# Nanobody design against a Planctomycetota J domain-containing protein

The target was a J domain-containing protein from Planctomycetota.

Target sequence: MTMKQDPYELLGIERTFEIDPDLLQKRYVALSAQHHPDKFVDPIEQMDAAEMSSSINTAFQSLKDDELRANVLLELMGGPTKEQDKSLPPTLLMEMMEVREEMEEAVEQKNNDVVQKLRQWAIEEREEYLGMLGQLFAKIGKDQVTEEQGKQIRLHLNSLRYIERMLEQTPEEV

Starting nanobody, numbered sequentially rather than by an antibody scheme: QVQLQESGGGLVQAGGSLRLSCAASGNSSVLYTAGWYRQAPGKEREFVAAITPRGRTLYADSVKGRFTISRDNAKNTVYLQMNSLKPEDTAVYYCASKSDLYWGQGTQVTVSS

Predicted complex (target, then binder):
Amino acid sequence: MTMKQDPYELLGIERTFEIDPDLLQKRYVALSAQHHPDKFVDPIEQMDAAEMSSSINTAFQSLKDDELRANVLLELMGGPTKEQDKSLPPTLLMEMMEVREEMEEAVEQKNNDVVQKLRQWAIEEREEYLGMLGQLFAKIGKDQVTEEQGKQIRLHLNSLRYIERMLEQTPEEV
Amino acid sequence: QVQLQESGGGLVQAGGSLRLSCAASGNSSVLYTAGWYRQAPGKEREFVAAITPRGRTLYADSVKGRFTISRDNAKNTVYLQMNSLKPEDTAVYYCASKSDLYWGQGTQVTVSS
Repeated sequence: MTMKQDPYELLGIERTFEIDPDLLQKRYVALSAQHHPDKFVDPIEQMDAAEMSSSINTAFQSLKDDELRANVLLELMGGPTKEQDKSLPPTLLMEMMEVREEMEEAVEQKNNDVVQKLRQWAIEEREEYLGMLGQLFAKIGKDQVTEEQGKQIRLHLNSLRYIERMLEQTPEEV
Repeated sequence: QVQLQESGGGLVQAGGSLRLSCAASGNSSVLYTAGWYRQAPGKEREFVAAITPRGRTLYADSVKGRFTISRDNAKNTVYLQMNSLKPEDTAVYYCASKSDLYWGQGTQVTVSS
């Protein structure tokens, strides 16, 4: 039996892809204050509070970021992890090869206009993947995913990771 | 949003040729990598060919030398020229664009013996 904690249950928010970020923040702050080790004198209680505080922070970080949250939600719904399914669309791989080559050239030549254009392209792609993920999760609701649904969502998440990596590895300006 | 419309499917004898078209429309200022997939009855959808805005191509091994993908960016249209067709090429052919986020409805290709 796995002891993996459901971050939605820990923070007391509904298990959905779309979440209220203000509610998430409020739950995080309230729970962190409630379990702060400084509120306890007994060493065992302080250690238990530190472990709970660490769990609360981990849950918050996993739900705060849209990509991380989608991965958590897919796994909770019985879908494949990245380790279980590493599929990528061939068309994405081809497109990313060209984008990376153009970006490398633009950075070398200090052509900030091209760098910004390519980064804006990637930002728009990210938004589209997140939108499609939101539609897929909303359609499934609270059910477990079918094998086909899980593969489809996993493919989009793997694609999104490729886009995010490009943004992480390139300068914001030159 | 991108809308994709396939055409050009039909029935053809083995050894024959067909040309599929995929016309793209919608509110996009950026050309995207586009491709063709196919799905035979009882099988999973498989990759056939793709082409980037700059014209770089990729083909599945099963179609290399027989199929040619091309594009006309002025018409927002991608083509798949299929020559030397075999019965195993029988499938519904789907056009896909924008990293496989948008798909057409599919066009049936049937290759008779």

All structures and binding effects described here were computed, and none was measured.

## CDR2, CDR1 and the target helix from T91 to E102

The first mutant was A50V/R54A, with both changes in the binder's CDR2. A50 had rested against target M94, while R54 had lain along target E98 and formed a salt bridge with E102. The pair was a predicted loss for binding, and the starting sequence remained the working design. The mutant could not be placed reliably on the target. Removing a positive charge beside two glutamates was a plausible cause, though valine may also have crowded M94.

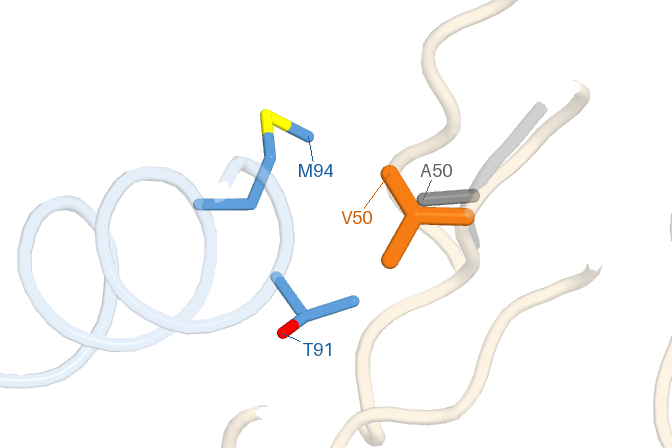
A50V is shown near target T91 and M94, with the old side chain in gray, the new one in orange and target residues in blue. Throughout, dashed lines are the polar contacts of just the one model drawn; the text counts only contacts that most of the models share.

T33K/R54Y changed the same arginine along with T33 of CDR1, which had sat against target T91 and E95. Set against the working design, it underperformed by a wide margin in the prediction. No dependable binding geometry emerged. Tyrosine could not replace the arginine's charge, and lysine, although suited to acidic neighbours, may have been too long for the threonine's space.

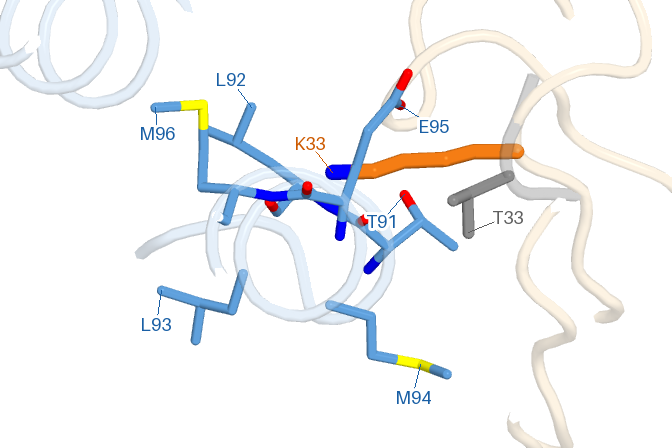
T33K is overlaid on the earlier design's pose, beside target residues T91 through M96.

## CDR3 and the target surface around P89 and E128

V30I/A50V/D100L/Y102F involved all three binder loops. V30 had made no lasting contact, A50 had touched target M94, D100 had met P89 and hydrogen-bonded to T91, and Y102 had hydrogen-bonded to E128. Bearing these mutations, the binder was predicted to bind far less strongly. Its placement was too uncertain to read contacts from. Phenylalanine lacked the hydroxyl for the E128 bond, but the loss could not be assigned to any one change.

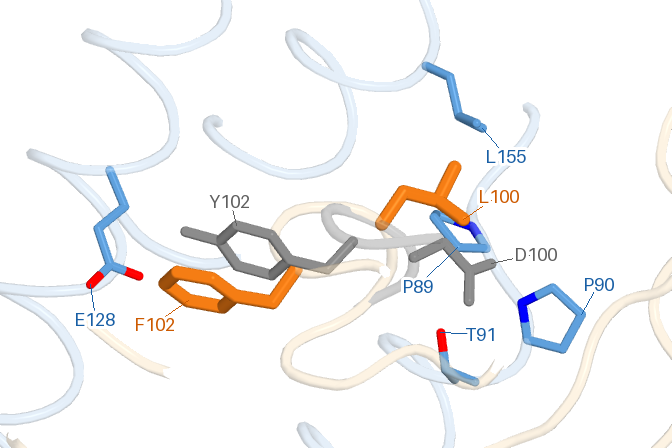
D100L and Y102F are shown with target P89, P90, T91, E128 and L155.

A34N/Y102A altered an alanine that had only grazed target T91 and the tyrosine bonded to target E128. With this pair built in, the target was expected to find the nanobody a much looser partner. Again there was no trustworthy model of the complex. This mutant and the previous one both lacked a side-chain hydrogen-bond donor at 102, which suggested that the bond mattered, though neither isolated it.

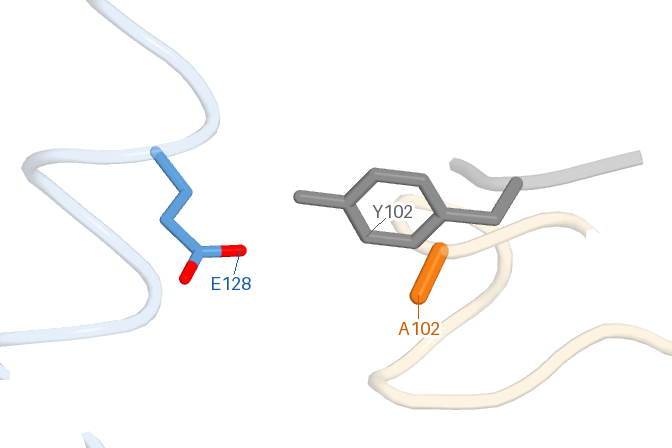
Y102A is shown beside target E128.

In T57Y/S99Y, the original T57 had brushed target M94, while S99 had leaned on L92 and made a backbone hydrogen bond with Y129. The computed verdict was a roughly equivalent binder, and the mutations were not kept. Y57 stayed marginal. Y99 spread across target L92, E95, W121, E125 and Y129 and hydrogen-bonded to E125. Elsewhere, binder R54 gained a backbone bond with E98 and L101 reached M132, while framework E44 lost its salt bridge to target K151. The contacts did not explain why the broader footprint brought no benefit.

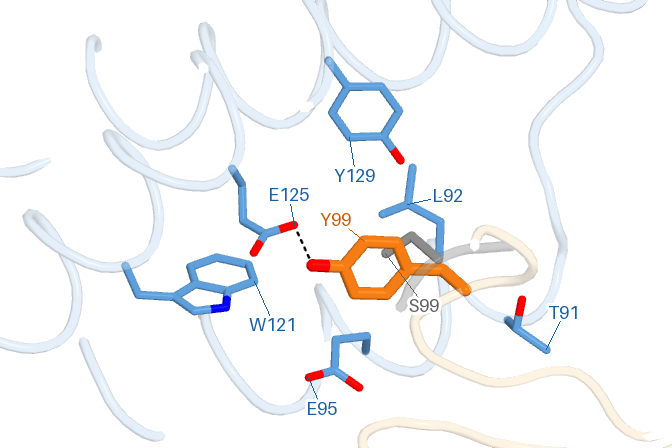
S99Y is shown among target T91, L92, E95, W121, E125 and Y129.

## The three loops and the target's glutamates

R54A/K98N removed two positive charges from the binder: R54 had paired with target E102, and K98 with E125 and E128. The combination was a large predicted loss for binding. It yielded no convincing complex. A poorer charge match to this acidic surface was a reasonable inference, and every mutant lacking R54 had so far done badly, but the share due to K98N was unknown.

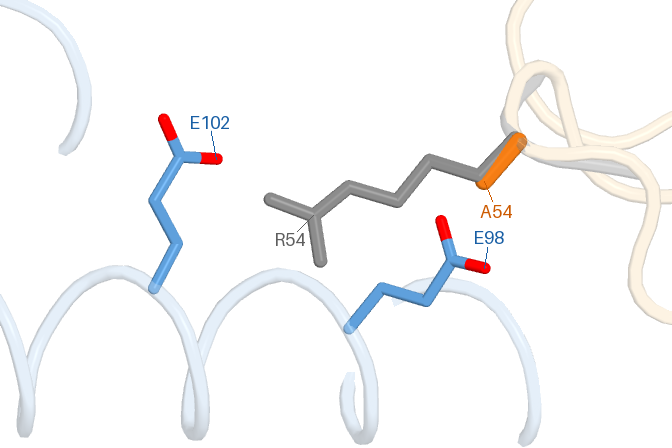
R54A is overlaid on the earlier design's pose, next to target E98 and E102.

V30G/Y32R/P53L/S99N mostly changed lightly engaged positions. V30 had no stable partner, Y32 had skimmed target E95, W121 and E125, and P53 had just reached E98. S99 had contacted L92 and Y129. In the prediction this set far outperformed the working design, and it took over that role.

The new R32 lay against target E95 and W121 and formed salt bridges with E95 and E102. Binder L53 and R54 made backbone hydrogen bonds with E98, and R54 gained a salt bridge to E105. N99 kept the L92 contact without the Y129 bond, and the bridge from E44 to target K151 disappeared. Arginine plausibly suited a site with carboxylates beside an aromatic ring, while replacing proline freed a backbone NH for bonding. The four contributions could not be separated.

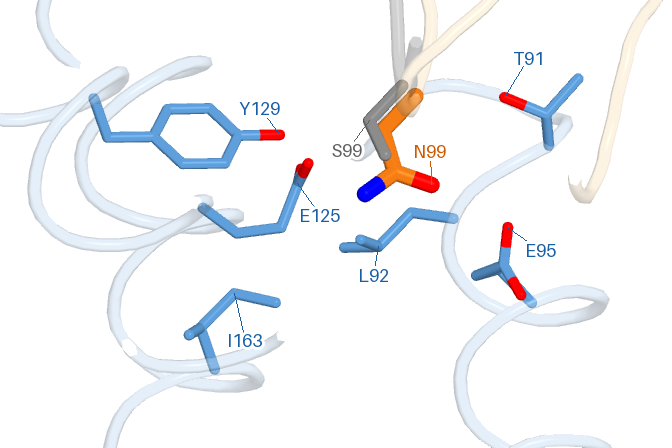
S99N is shown with target T91, L92, E95, E125, Y129 and I163.

N99K/L101I was made on this new background, where N99 touched target L92 and L101 touched Y129. Carrying the pair, the binder was modelled as binding much more weakly, so it was not adopted. K99 formed salt bridges with target E125 and E128, and I101 contacted M132 in place of Y129. Binder K98 settled against E125 but lost its bridge to E128, and hydrogen bonds from T33 to E95 and from D100 to T91 were lost. The adjacent lysines may have competed for the same glutamates and displaced the loop.

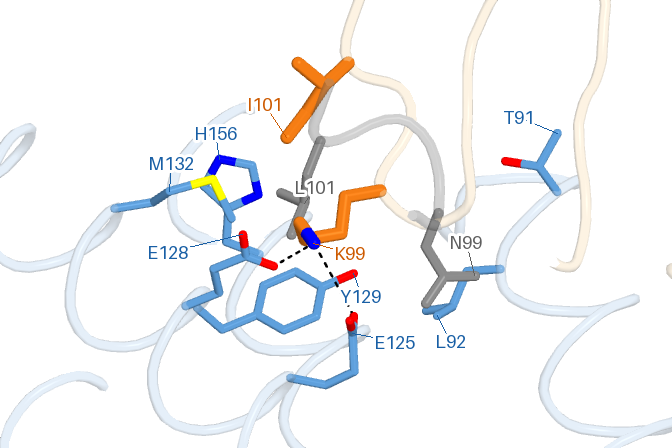
N99K and L101I are shown with target residues including L92, E125, E128, Y129 and M132.

R32P/T33S/R54N/D100I came next. R32 had bridged target E95 and E102, T33 had hydrogen-bonded to E95, R54 had engaged E98, E102 and E105, and D100 had contacted P89 and T91. Once these were introduced, the target was predicted to find the binder a far looser partner. The modelling settled on no clear arrangement. Losing both arginines was the likeliest reason, and proline may also have distorted CDR1.

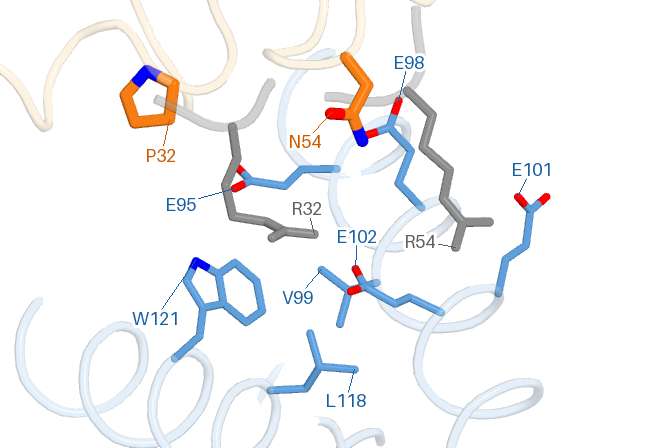
R54N and R32P are shown with target residues including E95, E98, E101, E102 and W121.

R32V/K98R/N99F/Y102W replaced the arginine at target E95, E102 and W121, along with three CDR3 residues. Of these, K98 had paired with E125 and E128, N99 had touched L92, and Y102 had bonded to E128. The predicted verdict was a severely impaired binder. No contacts could be assigned with confidence. Valine could not reproduce the R32 salt bridges, and three larger side chains may have crowded CDR3, although an aromatic ring at 99 had been tolerated earlier.

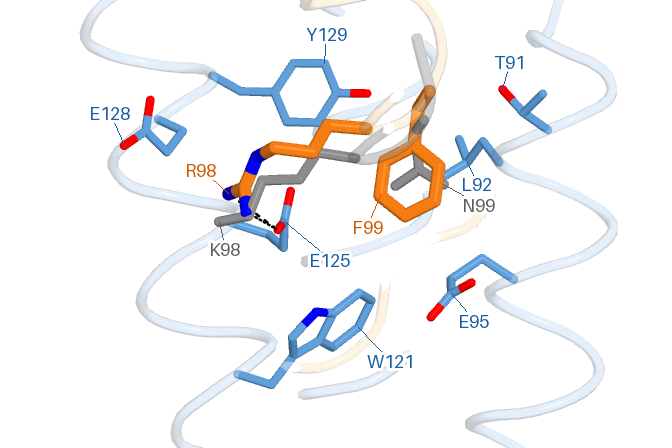
N99F and K98R are shown with target residues including L92, E95, W121, E125, E128 and Y129.

R56F/N99D changed an arginine that had bridged target E98 and E101 and the asparagine beside target L92. It was computed to be a large loss for binding. F56 made only glancing contact with M94 and E101, while binder R54 picked up a salt bridge to E98. D99 still touched L92 and hydrogen-bonded to Y129, but its carboxylate sat close to target E95 and E125. That repulsion and the missing R56 bridges probably outweighed the new bonds.

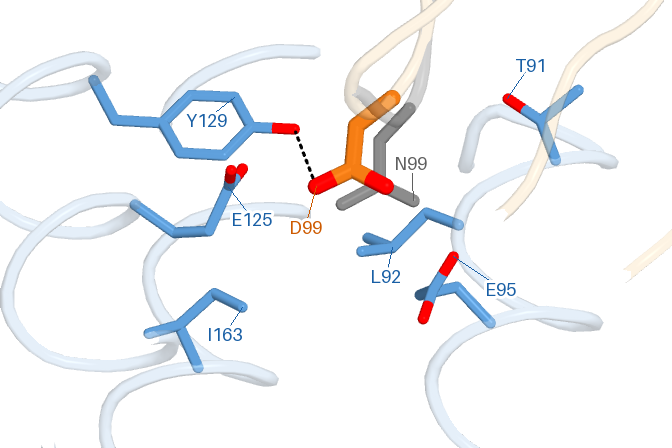
N99D is shown with target T91, L92, E95, E125, Y129 and I163.

L53Y/R56Y put tyrosines in place of the same arginine and of L53, whose backbone had bonded to target E98. Compared with the working design, it was predicted to underperform. Y53 kept the backbone bond, while Y56 offered a hydrogen bond to E101 instead of salt bridges. Binder N99 gained a bond to E95, but R32 lost its packing there, T33 its backbone bond to that residue, and D100 its contact with P89. A neutral donor at 56 seemed an incomplete substitute for a charge, though Y53 may have contributed.

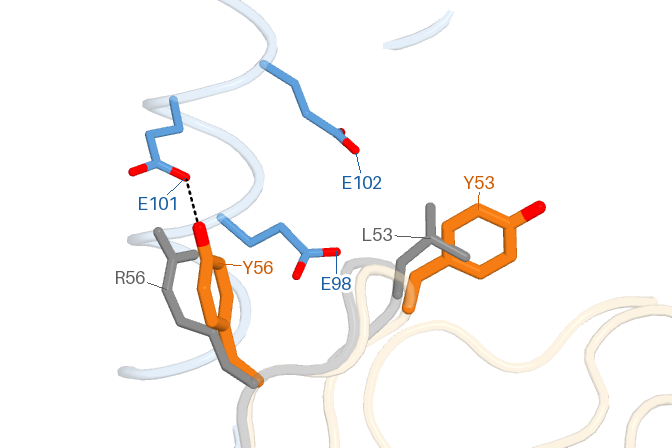
R56Y and L53Y are shown with target E98, E101 and E102.

## CDR1 and CDR3 around target T91, E95 and W121

R32W/T33L changed neighbouring CDR1 residues that had both held target E95. R32 had also reached E102 and W121, and T33 had touched T91. With these mutations, the binder was expected to bind far less strongly. No reliable bound structure was obtained. Bulky, largely nonpolar side chains would presumably have deprived E95 of its polar partners.

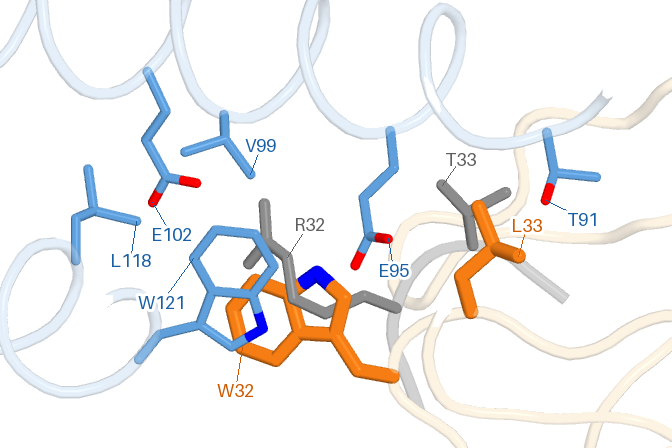
R32W and T33L are shown with target T91, E95, V99, E102, L118 and W121.

K98A/Y102H replaced the lysine that had bridged target E125 and E128 and the tyrosine that had lain against E128 and bonded to it. With this pair in place, the target was predicted to find the nanobody a tighter partner, and the mutant became the working design.

A98 nestled against target T91 and E95, with backbone hydrogen bonds to T91 and L92, and H102 preserved the bond to E128. Binder N99 left L92 to bond with E128 and rest on Y129, L101 reached M132, and D100 lost its bond to T91. The small alanine probably let the CDR3 backbone approach the helix closely enough to repay the lost salt bridges, though it was not tested apart from the histidine.

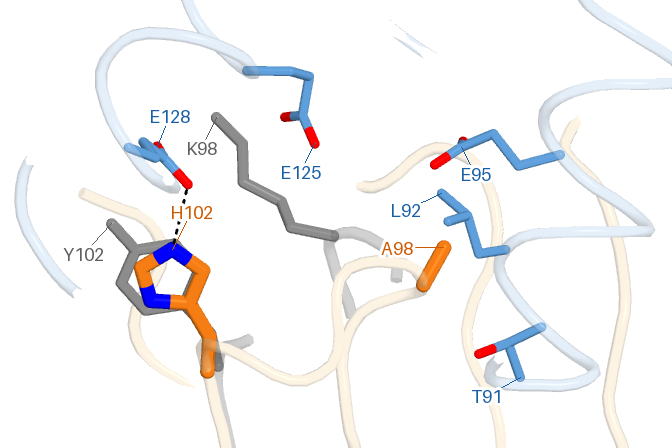
K98A and Y102H are shown with target T91, L92, E95, E125 and E128.

A34M/D100L was added to that design, in which A34 scarcely reached target T91 and D100 rested on P89. The computed verdict was an improved binder, and both mutations were kept. M34 made no persistent target contact, and L100 stayed on P89. Binder G30 gained a backbone hydrogen bond with W121, and R32 gained contact with V99. Leucine plausibly suited the nonpolar proline ring and removed a negative charge facing an acidic target, while methionine may have adjusted CDR1 from within. D100L had earlier been part of a much poorer mutant, so its companions or the background apparently mattered.

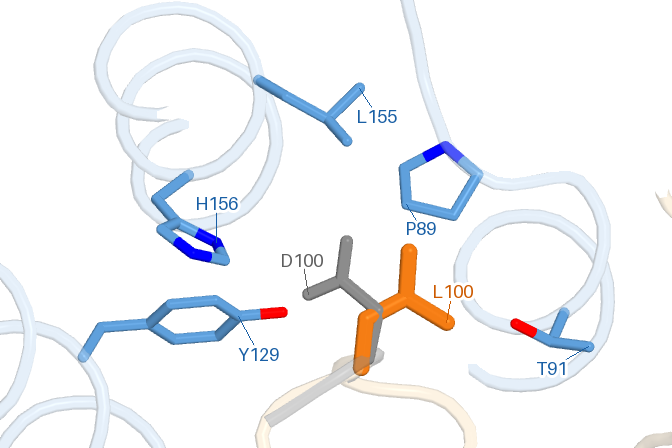
D100L is shown with target P89, T91, Y129, L155 and H156.

## The interface as a whole

The best design carried V30G/Y32R/A34M/P53L/K98A/S99N/D100L/Y102H. It was predicted to bind far better than the starting nanobody, and its interface was modelled with confidence.

Final sequence: QVQLQESGGGLVQAGGSLRLSCAASGNSSGLRTMGWYRQAPGKEREFVAAITLRGRTLYADSVKGRFTISRDNAKNTVYLQMNSLKPEDTAVYYCASANLLHWGQGTQVTVSS

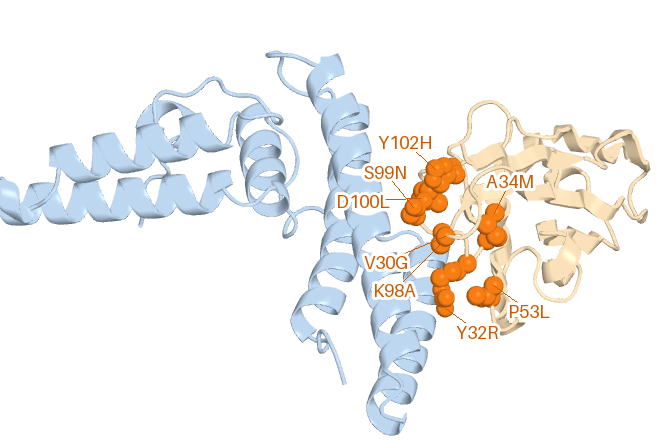
The whole final complex is shown with the target in pale blue, the binder in pale orange and the side chains that differ from the start as orange spheres.

The predictions favored arginines at binder positions 32, 54 and 56, facing the target's row of E95, E98, E101, E102 and E105. Small polar T33 and T52 supported them by bonding to E95 and E98, as did a non-proline backbone at 53. On the same helix, binder A50 and L58 covered M94, while framework Y37 met T91 and F47 met P90 and T91.

In CDR3, the favored combination was a small residue at 98, a neutral one at 99, leucines at 100 and 101 against target P89, Y129 and M132, and a hydrogen-bond donor at 102 for E128.

The predictions disfavored mutants that removed any of the three arginines, enlarged position 33, put either charge at 99 or dropped the donor at 102. Added contacts or salt bridges did not by themselves ensure a predicted gain. Because every mutant combined several changes, these preferences for single positions remained inferences.